Student: The target is a PEP-CTERM protein-sorting domain-containing protein from Methylobacillus: MNILKSVLVPAAFLVAASSASAADVIDLGELNAGVNTYVDTVAVGAFSTNYTFSLADLSSANFSLTNVEHSNGGISVFNFSNLSYQLYDASNNWLAGAVAGGEFSFANLAAGDYYLTVSGIANGVAGGVYTGSITVAAVPEPSSVAMLLIGFAALGAVARRRNSKL

The starting binder is a nanobody: QVQLVESGGGLVQAGGSLRLSCAASGFTGSIDFMGWYRQAPGKQRELVAAINSDGLLIYADFVEGRFTISRGNAKNTVYLQMNSLSVEDTAVYYCATYIRLAPRTKLQYWGQGTQVTVSS

Structure prediction before any mutation:
């Protein structure tokens, strides 16, 4: 990883989030192709929640999180002052993160187990509400016949194949 | 085996009403958060309404007072009363819940969805 060997960079994010004490775990299971959503309500104060999930196949994936803000007459009913989310693999390597409202995507996210840590400070008078989405599509493998025909005609190589996918 | 069974969807003319229900069965543990989401063609699934284990009610802004979520006496059933329906409410409506298996561990479950179609 050229980004600083920062398997420990997620620890900096986790330190900010882990001030929330013990985290809940919510298992989303194996994600379906398409949009997978999650939601929670948070009592006033700091929190941290881990959403575990798995991908059956190499996938493209988009991650988003929304602070479901609600105000009435200038009074904040549901809100967060510091809402963010971070993606980790099963080995606790940090992969990506954003603040609420921000997205991040992967063109090729490997099959396997992952977790999202959602954390922040709920400061609406009734706490906070958030909803998030993980949009997943299996990465299409080129037709092996089509790739072979192209390779024989032009270069004789399977140009798109990587590693042991064959 | 945990099942969430939605019912009450169908075809209705604009201005009409529908009542959706969702019943959870086959679980051990306790029901936590229960709610309704919807997904229109080409759109992301979005929260409509929910009720948490403490009875806190949550409505999306687009509901604008038209829908009411409630829970049955046994707490394994949730209802969505939808009034003043418009074409924009056409979607598949999904029930979702968390079932708490341990003090800090919940599992998420989804129903199969029920179609709501509002004709102009």
């Amino acid at each position: 990883m050229n980004i600083l060997k920062s398997v420990l960079v997620p620890a900096a994010f986790l330190v900010a989030a882990s001030s929330a004490s013990a985290a809940d775990v919510i298992d989303l299971g194996e994600l379906n192709a398409g949009v997978n959503t999650y939601v929670d309500t948070v009592a006033v104060g700091a929190f941290s929640t881990n959403y575990t999930f798995s991908l059956a196949d190499l996938s493209s994936a988009n991650f988003s999180l929304t602070n479901v803000e609600h105000s009435n007459g200038g009074i904040s009913v549901f809100n967060f002052s510091n809402l963010s989310y971070q993606l980790y693999d099963a080995s606790n390597n940090w992969l990506a993160g954003a603040v609420a409202g921000g997205e991040f995507s992967f063109a090729n996210l490997a099959a396997g187990d992952y977790y999202l840590t959602v954390s922040g400070i709920a400061n609406g008078v009734a706490g906070g509400v958030y909803t998030g989405s993980i949009t997943v599509a299996a990465v299409p493998e080129p037709s092996s016949v089509a790739m072979l025909l192209i390779g024989f005609a032009a270069l004789g190589a399977v140009a798109r194949r990587r590693n042991s996918k064959l | 085996q945990v099942q969430l069974v939605e019912s009450g969807g169908g075809l209705v003319q604009a201005g009409g009403s529908l009542r959706l229900s969702c019943a959870a069965s086959g679980f051990t543990g306790s029901i936590d958060f229960m709610g309704w989401y919807r997904q229109a063609p080409g759109k992301q699934r979005e929260l409509v309404a929910a009720i948490n284990s403490d009875g806190l009610l949550i409505y999306a802004d687009f509901v604008e007072g038209r829908f009411t979520i409630s829970r049955g006496n046994a707490k394994n059933t949730v209802y969505l009363q939808m009034n003043s329906l418009s074409v924009e409410d056409t979607a598949v409506y999904y029930c979702a819940t968390y079932i708490r298996l341990a003090p800090r561990t919940k599992l998420q479950y989804w129903g199969q969805g029920t179609q709501v179609t509002v004709s102009s």

How does it sit on the target?

Tutor: Every structure and binding outcome here is computed rather than measured. With residues numbered sequentially along each chain, not by an antibody scheme, the binder's CDR3 residues Arg104, Lys106 and Gln108 pair backbone to backbone with a target strand at Val25 and Asp27. Binder Phe33, Tyr37 and Tyr98 gather around target Val39, while CDR2 meets target Thr41, Phe78 and Val129.

Student: Binder Lys106 also rests against target Ile26. Is Lys106Val beneficial, detrimental or neutral?

Tutor: Detrimental, by prediction. The variant has no reliable pose, so its contacts are unknown, though valine may be too short here. The start remains the incumbent, our best design so far.

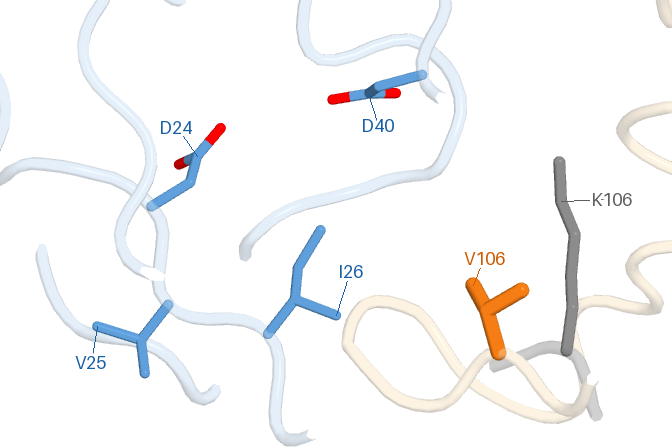
Lys106Val, with the old side chain gray, the new one orange, and target Asp24, Val25, Ile26 and Asp40 blue. Dashes in these pictures mark polar contacts in a single prediction; the text follows the consensus of the predictions, so the two can differ.

Student: In CDR2, Ile58 touches target Thr41, Phe78 and Val129. How would affinity compare with only Ile58Asp changed?

Tutor: It is predicted to be lower than the incumbent's. No dependable pose emerges; a charge probably suits this largely nonpolar patch poorly.

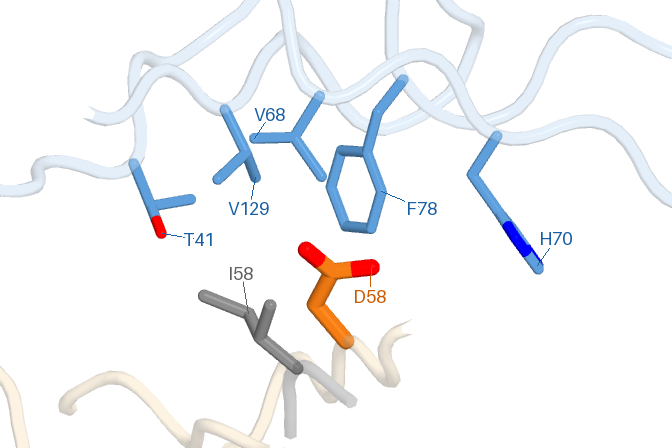
Ile58Asp beside target Thr41, Phe78 and Val129.

Student: Thr105 in CDR3 only grazes target Val25. Is Thr105Lys a gain-of-affinity mutation?

Tutor: No, computed affinity is about unchanged, so threonine stays. Lysine also just brushes Val25, apparently adding nothing useful.

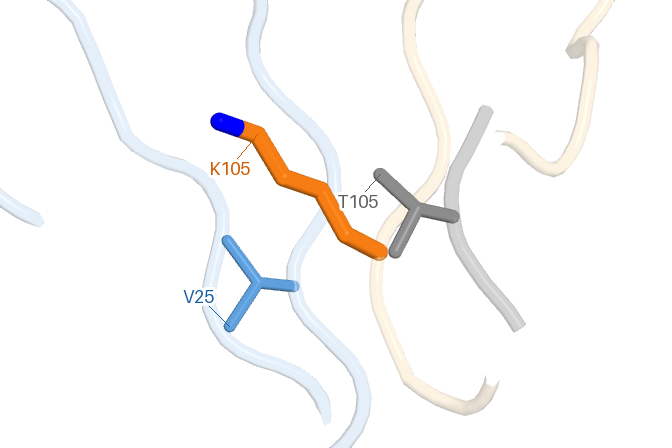
Thr105Lys beside target Val25.

Student: Back to binder Lys106, on the target strand beside Ile26. Does the Lys106Arg variant bind more tightly than the incumbent?

Tutor: Yes, more tightly in the model, and it becomes the incumbent. Arginine keeps lysine's contacts and adds a salt bridge to target Asp40, probably thanks to its longer reach and broad charged tip. Binder Tyr37 also gains contact with target Thr37.

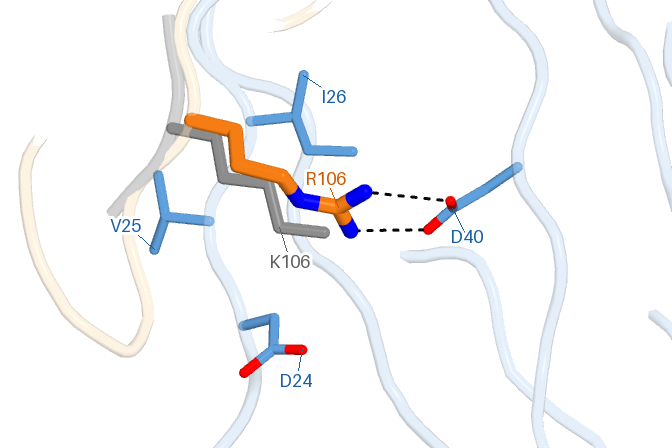
Lys106Arg with target Asp24, Val25, Ile26 and Asp40.

Student: Leu56 in CDR2 now lies against target Thr41 and Phe78. Does Leu56Tyr sacrifice binding strength?

Tutor: Yes, predicted strength falls sharply. The variant cannot be placed reliably, so it is only a guess that the ring is too bulky.

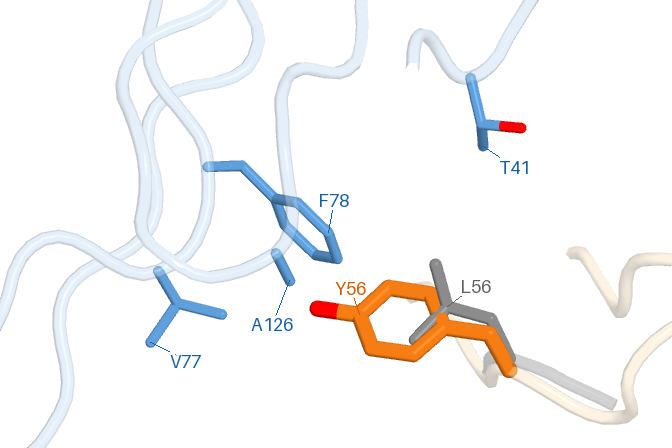
Leu56Tyr overlaid on the earlier pose, with target Thr41, Val77, Phe78 and Ala126.

Student: Leu107 in CDR3 leans on target Asp27. Would Leu107Arg be a step backward?

Tutor: No, a large predicted step forward, and it is carried on alongside Arg106. Arginine still lies against Asp27 and now forms a salt bridge with it, plausibly a better match for a carboxylate than leucine's hydrocarbon. Binder Thr105 also settles against target Val25.

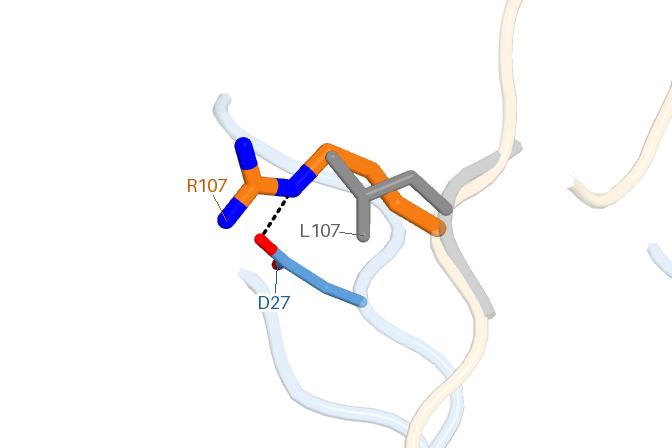
Leu107Arg beside target Asp27.

Student: Binder Arg106 pairs with the target strand, touches Ile26 and bridges to Asp40. Which label fits Arg106Val: beneficial, detrimental or neutral?

Tutor: Strongly detrimental in the prediction, with no trustworthy pose. Valine generally suits strands, which suggests this position also needs length and charge.

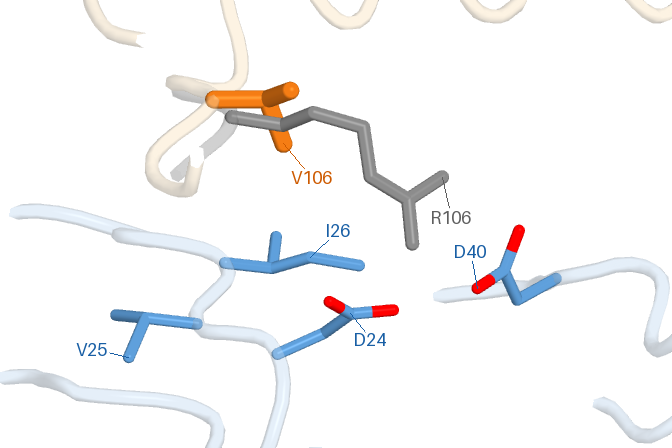
Arg106Val overlaid on the earlier pose, with target Asp24, Val25, Ile26 and Asp40.

Student: Imagine replacing that same bridging arginine through Arg106His. How would affinity compare?

Tutor: Expected affinity is far lower, and the pose is again uncertain. Histidine is shorter and mostly uncharged, so it probably cannot sustain the bridge to target Asp40.

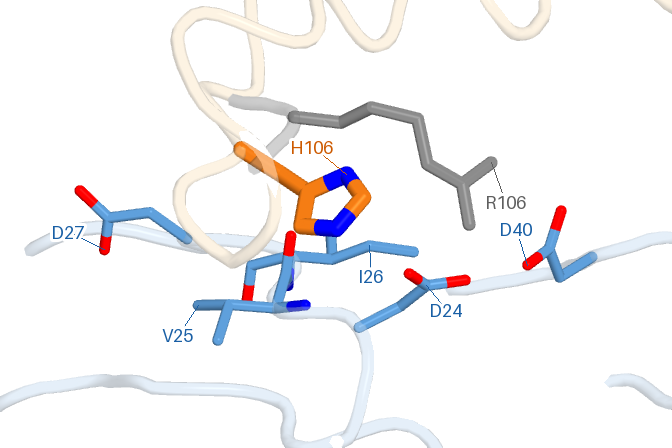
Arg106His overlaid on the earlier pose, with target Asp24 through Asp27 and Asp40.

Student: Tyr98 in CDR3 contacts target Ile26 and Val39 and hydrogen-bonds to the Val39 backbone. Does Tyr98Arg gain affinity?

Tutor: No, it greatly reduces predicted affinity. Arginine keeps the Ile26 contact and the hydrogen bond, and bridges to target Asp40, but loses the packing against Val39. Elsewhere, binder Arg106 gains a bridge to target Asp24, while binder Arg104 loses its hydrogen bond to target Ala22 and binder Thr105 its hold on target Val25. New charge pairs apparently cannot replace the ring's fit.

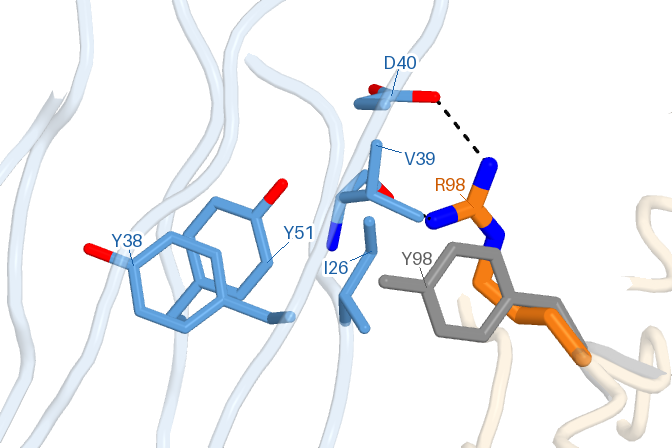
Tyr98Arg among target Ile26, Tyr38, Val39, Asp40 and Tyr51.

Student: Binder Thr105 rests on target Val25 in the incumbent. Does the Thr105Tyr variant bind more tightly?

Tutor: Yes, it is predicted to, and it takes over as incumbent. Tyrosine spans target Val25 and Asp27 and hydrogen-bonds to Asp27. A broad ring with a polar tip seems to suit these unlike neighbours.

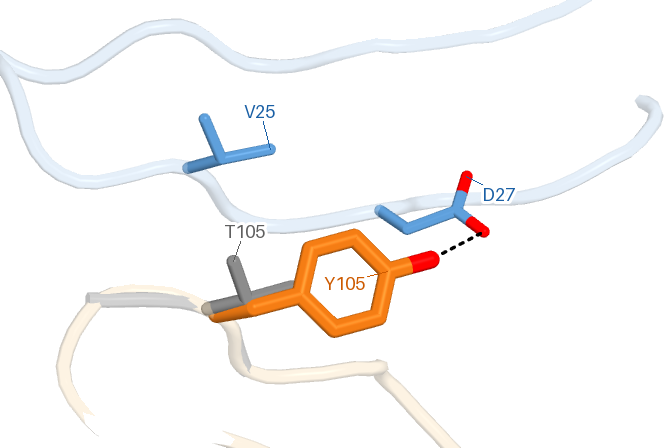
Thr105Tyr with target Val25 and Asp27.

Student: Does Tyr98Val, replacing the binder's ring against target Ile26 and Val39, sacrifice strength?

Tutor: Yes, a great deal of modelled strength. Valine scarcely reaches Val39 and loses both the Ile26 contact and the hydrogen bond. Binder Arg100 gains a bridge to target Asp24, and binder Gln108 meets target Tyr38, but these apparently fail to make up for the ring.

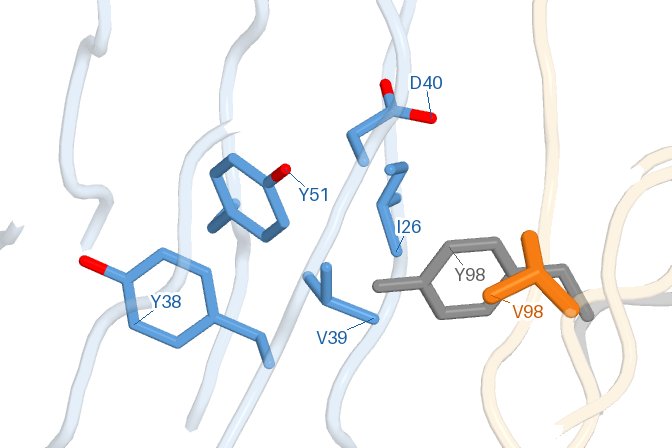
Tyr98Val among target Ile26, Tyr38, Val39, Asp40 and Tyr51.

Student: Asp54 in CDR2 has no lasting contact with the target. Would Asp54Gly be a step backward?

Tutor: No, the prediction is more like standing still, and the incumbent stays. Glycine makes no stable contact either, which probably explains it, although binder Ile58 loses touch with target Phe78.

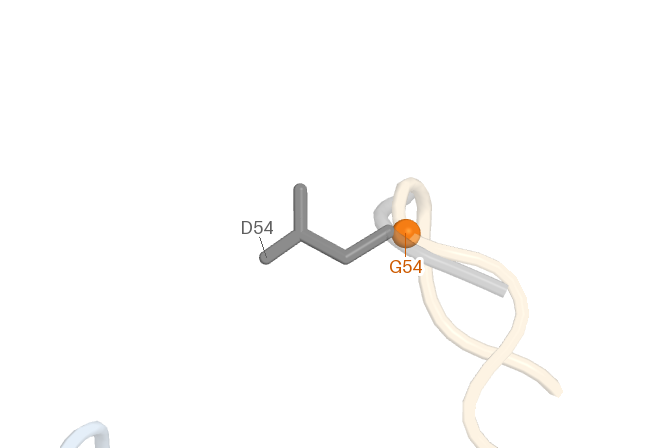
Asp54Gly, with no target residue near enough to draw.

Student: Phe33 in CDR1 covers target Val39 and Thr41. Is Phe33Arg beneficial, detrimental or neutral?

Tutor: Detrimental, as computed. Arginine lies along target Asp40 and Thr41, bridges to Asp40, and hydrogen-bonds to Thr41 and the Val39 backbone. Yet the nonpolar packing against Val39 is gone, and that may matter more.

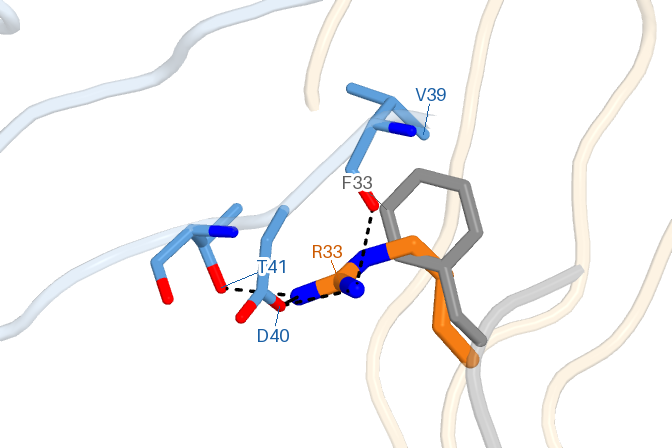
Phe33Arg with target Val39, Asp40 and Thr41.

Student: Gln108 in CDR3 pairs with target Asp27, touches Leu28 and hydrogen-bonds to the Thr37 backbone. With Gln108Phe as the only difference, how would affinity compare?

Tutor: It is predicted to be much lower. Phenylalanine keeps the Asp27 and Leu28 contacts but cannot hydrogen-bond to Thr37, the likely cost. Binder Leu47 also gains contact with target Val39, while binder Ile58 parts from target Phe78.

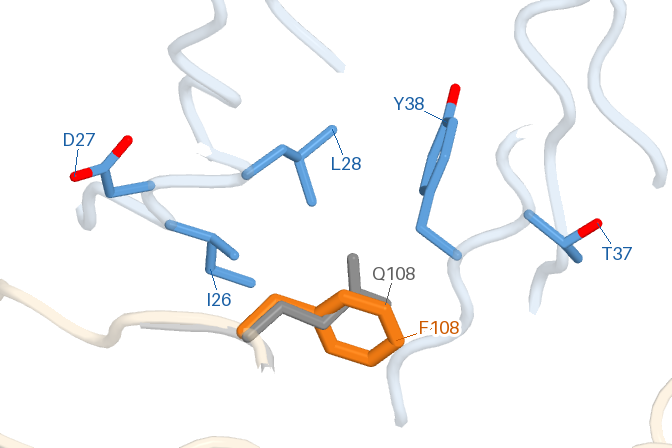
Gln108Phe with target Ile26, Asp27, Leu28, Thr37 and Tyr38.

Student: Arg104 in CDR3 touches target Ala22, hydrogen-bonds to its backbone and pairs with Val25. Does Arg104Trp improve affinity?

Tutor: No, modelled affinity is roughly the same, so arginine stays. Tryptophan loses the hydrogen bond to Ala22 but keeps the other contacts, suggesting that the backbone matters most here.

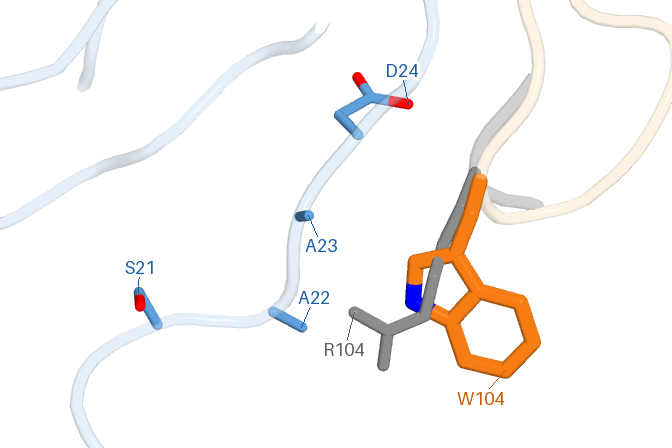
Arg104Trp beside target Ser21, Ala22, Ala23 and Asp24.

Student: Binder Arg106 still pairs with target Val25 and Asp27 and contacts Ile26 and Asp40. Does the Arg106Pro variant bind more tightly?

Tutor: No, far less tightly by prediction, and without a credible pose. Proline lacks both the charge and a backbone NH, so it probably disrupts the strand pairing as well as the salt bridge.

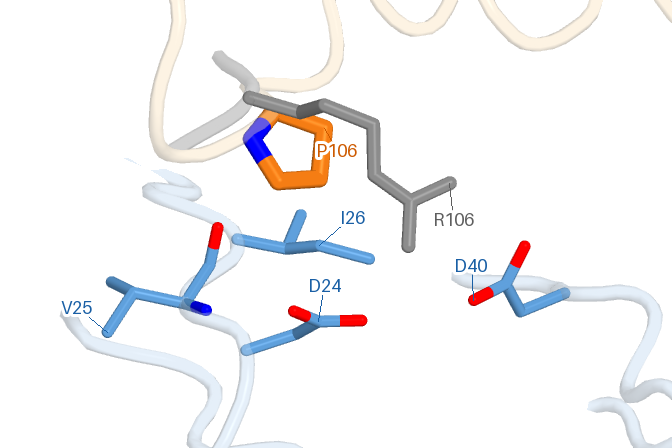
Arg106Pro overlaid on the earlier pose, with target Asp24, Val25, Ile26 and Asp40.

Student: Which design is best overall?

Tutor: Thr105Tyr+Lys106Arg+Leu107Arg, which has a confidently modelled interface and is predicted to bind far better than the start: QVQLVESGGGLVQAGGSLRLSCAASGFTGSIDFMGWYRQAPGKQRELVAAINSDGLLIYADFVEGRFTISRGNAKNTVYLQMNSLSVEDTAVYYCATYIRLAPRYRRQYWGQGTQVTVSS

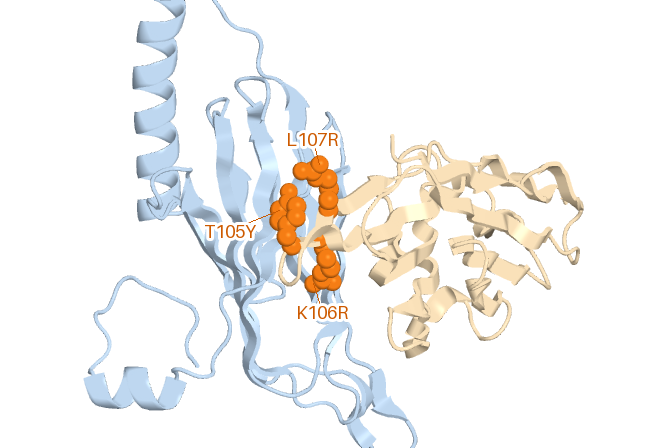
The final complex, with the target pale blue, the binder pale orange and side chains that differ from the start as orange spheres.

Student: What does this target want from a binder?

Tutor: The predictions favor a CDR3 that pairs with the target strand at Val25 and Asp27 and complements the nearby acids: binder Arg106 for target Asp40, and binder Arg107 and Tyr105 for target Asp27. They also favor the binder's aromatic Phe33 and Tyr98 against target Val39, its polar Gln108 at the backbone of target Thr37, and its aliphatic Leu56 and Ile58 near target Phe78. Binder positions 54 and 104 tolerate the mutations tried.

On the binder, the predictions argue against valine, histidine or proline at 106, tyrosine at 56, aspartate at 58, phenylalanine at 108, and giving up the ring at 33 or 98, even for a salt bridge.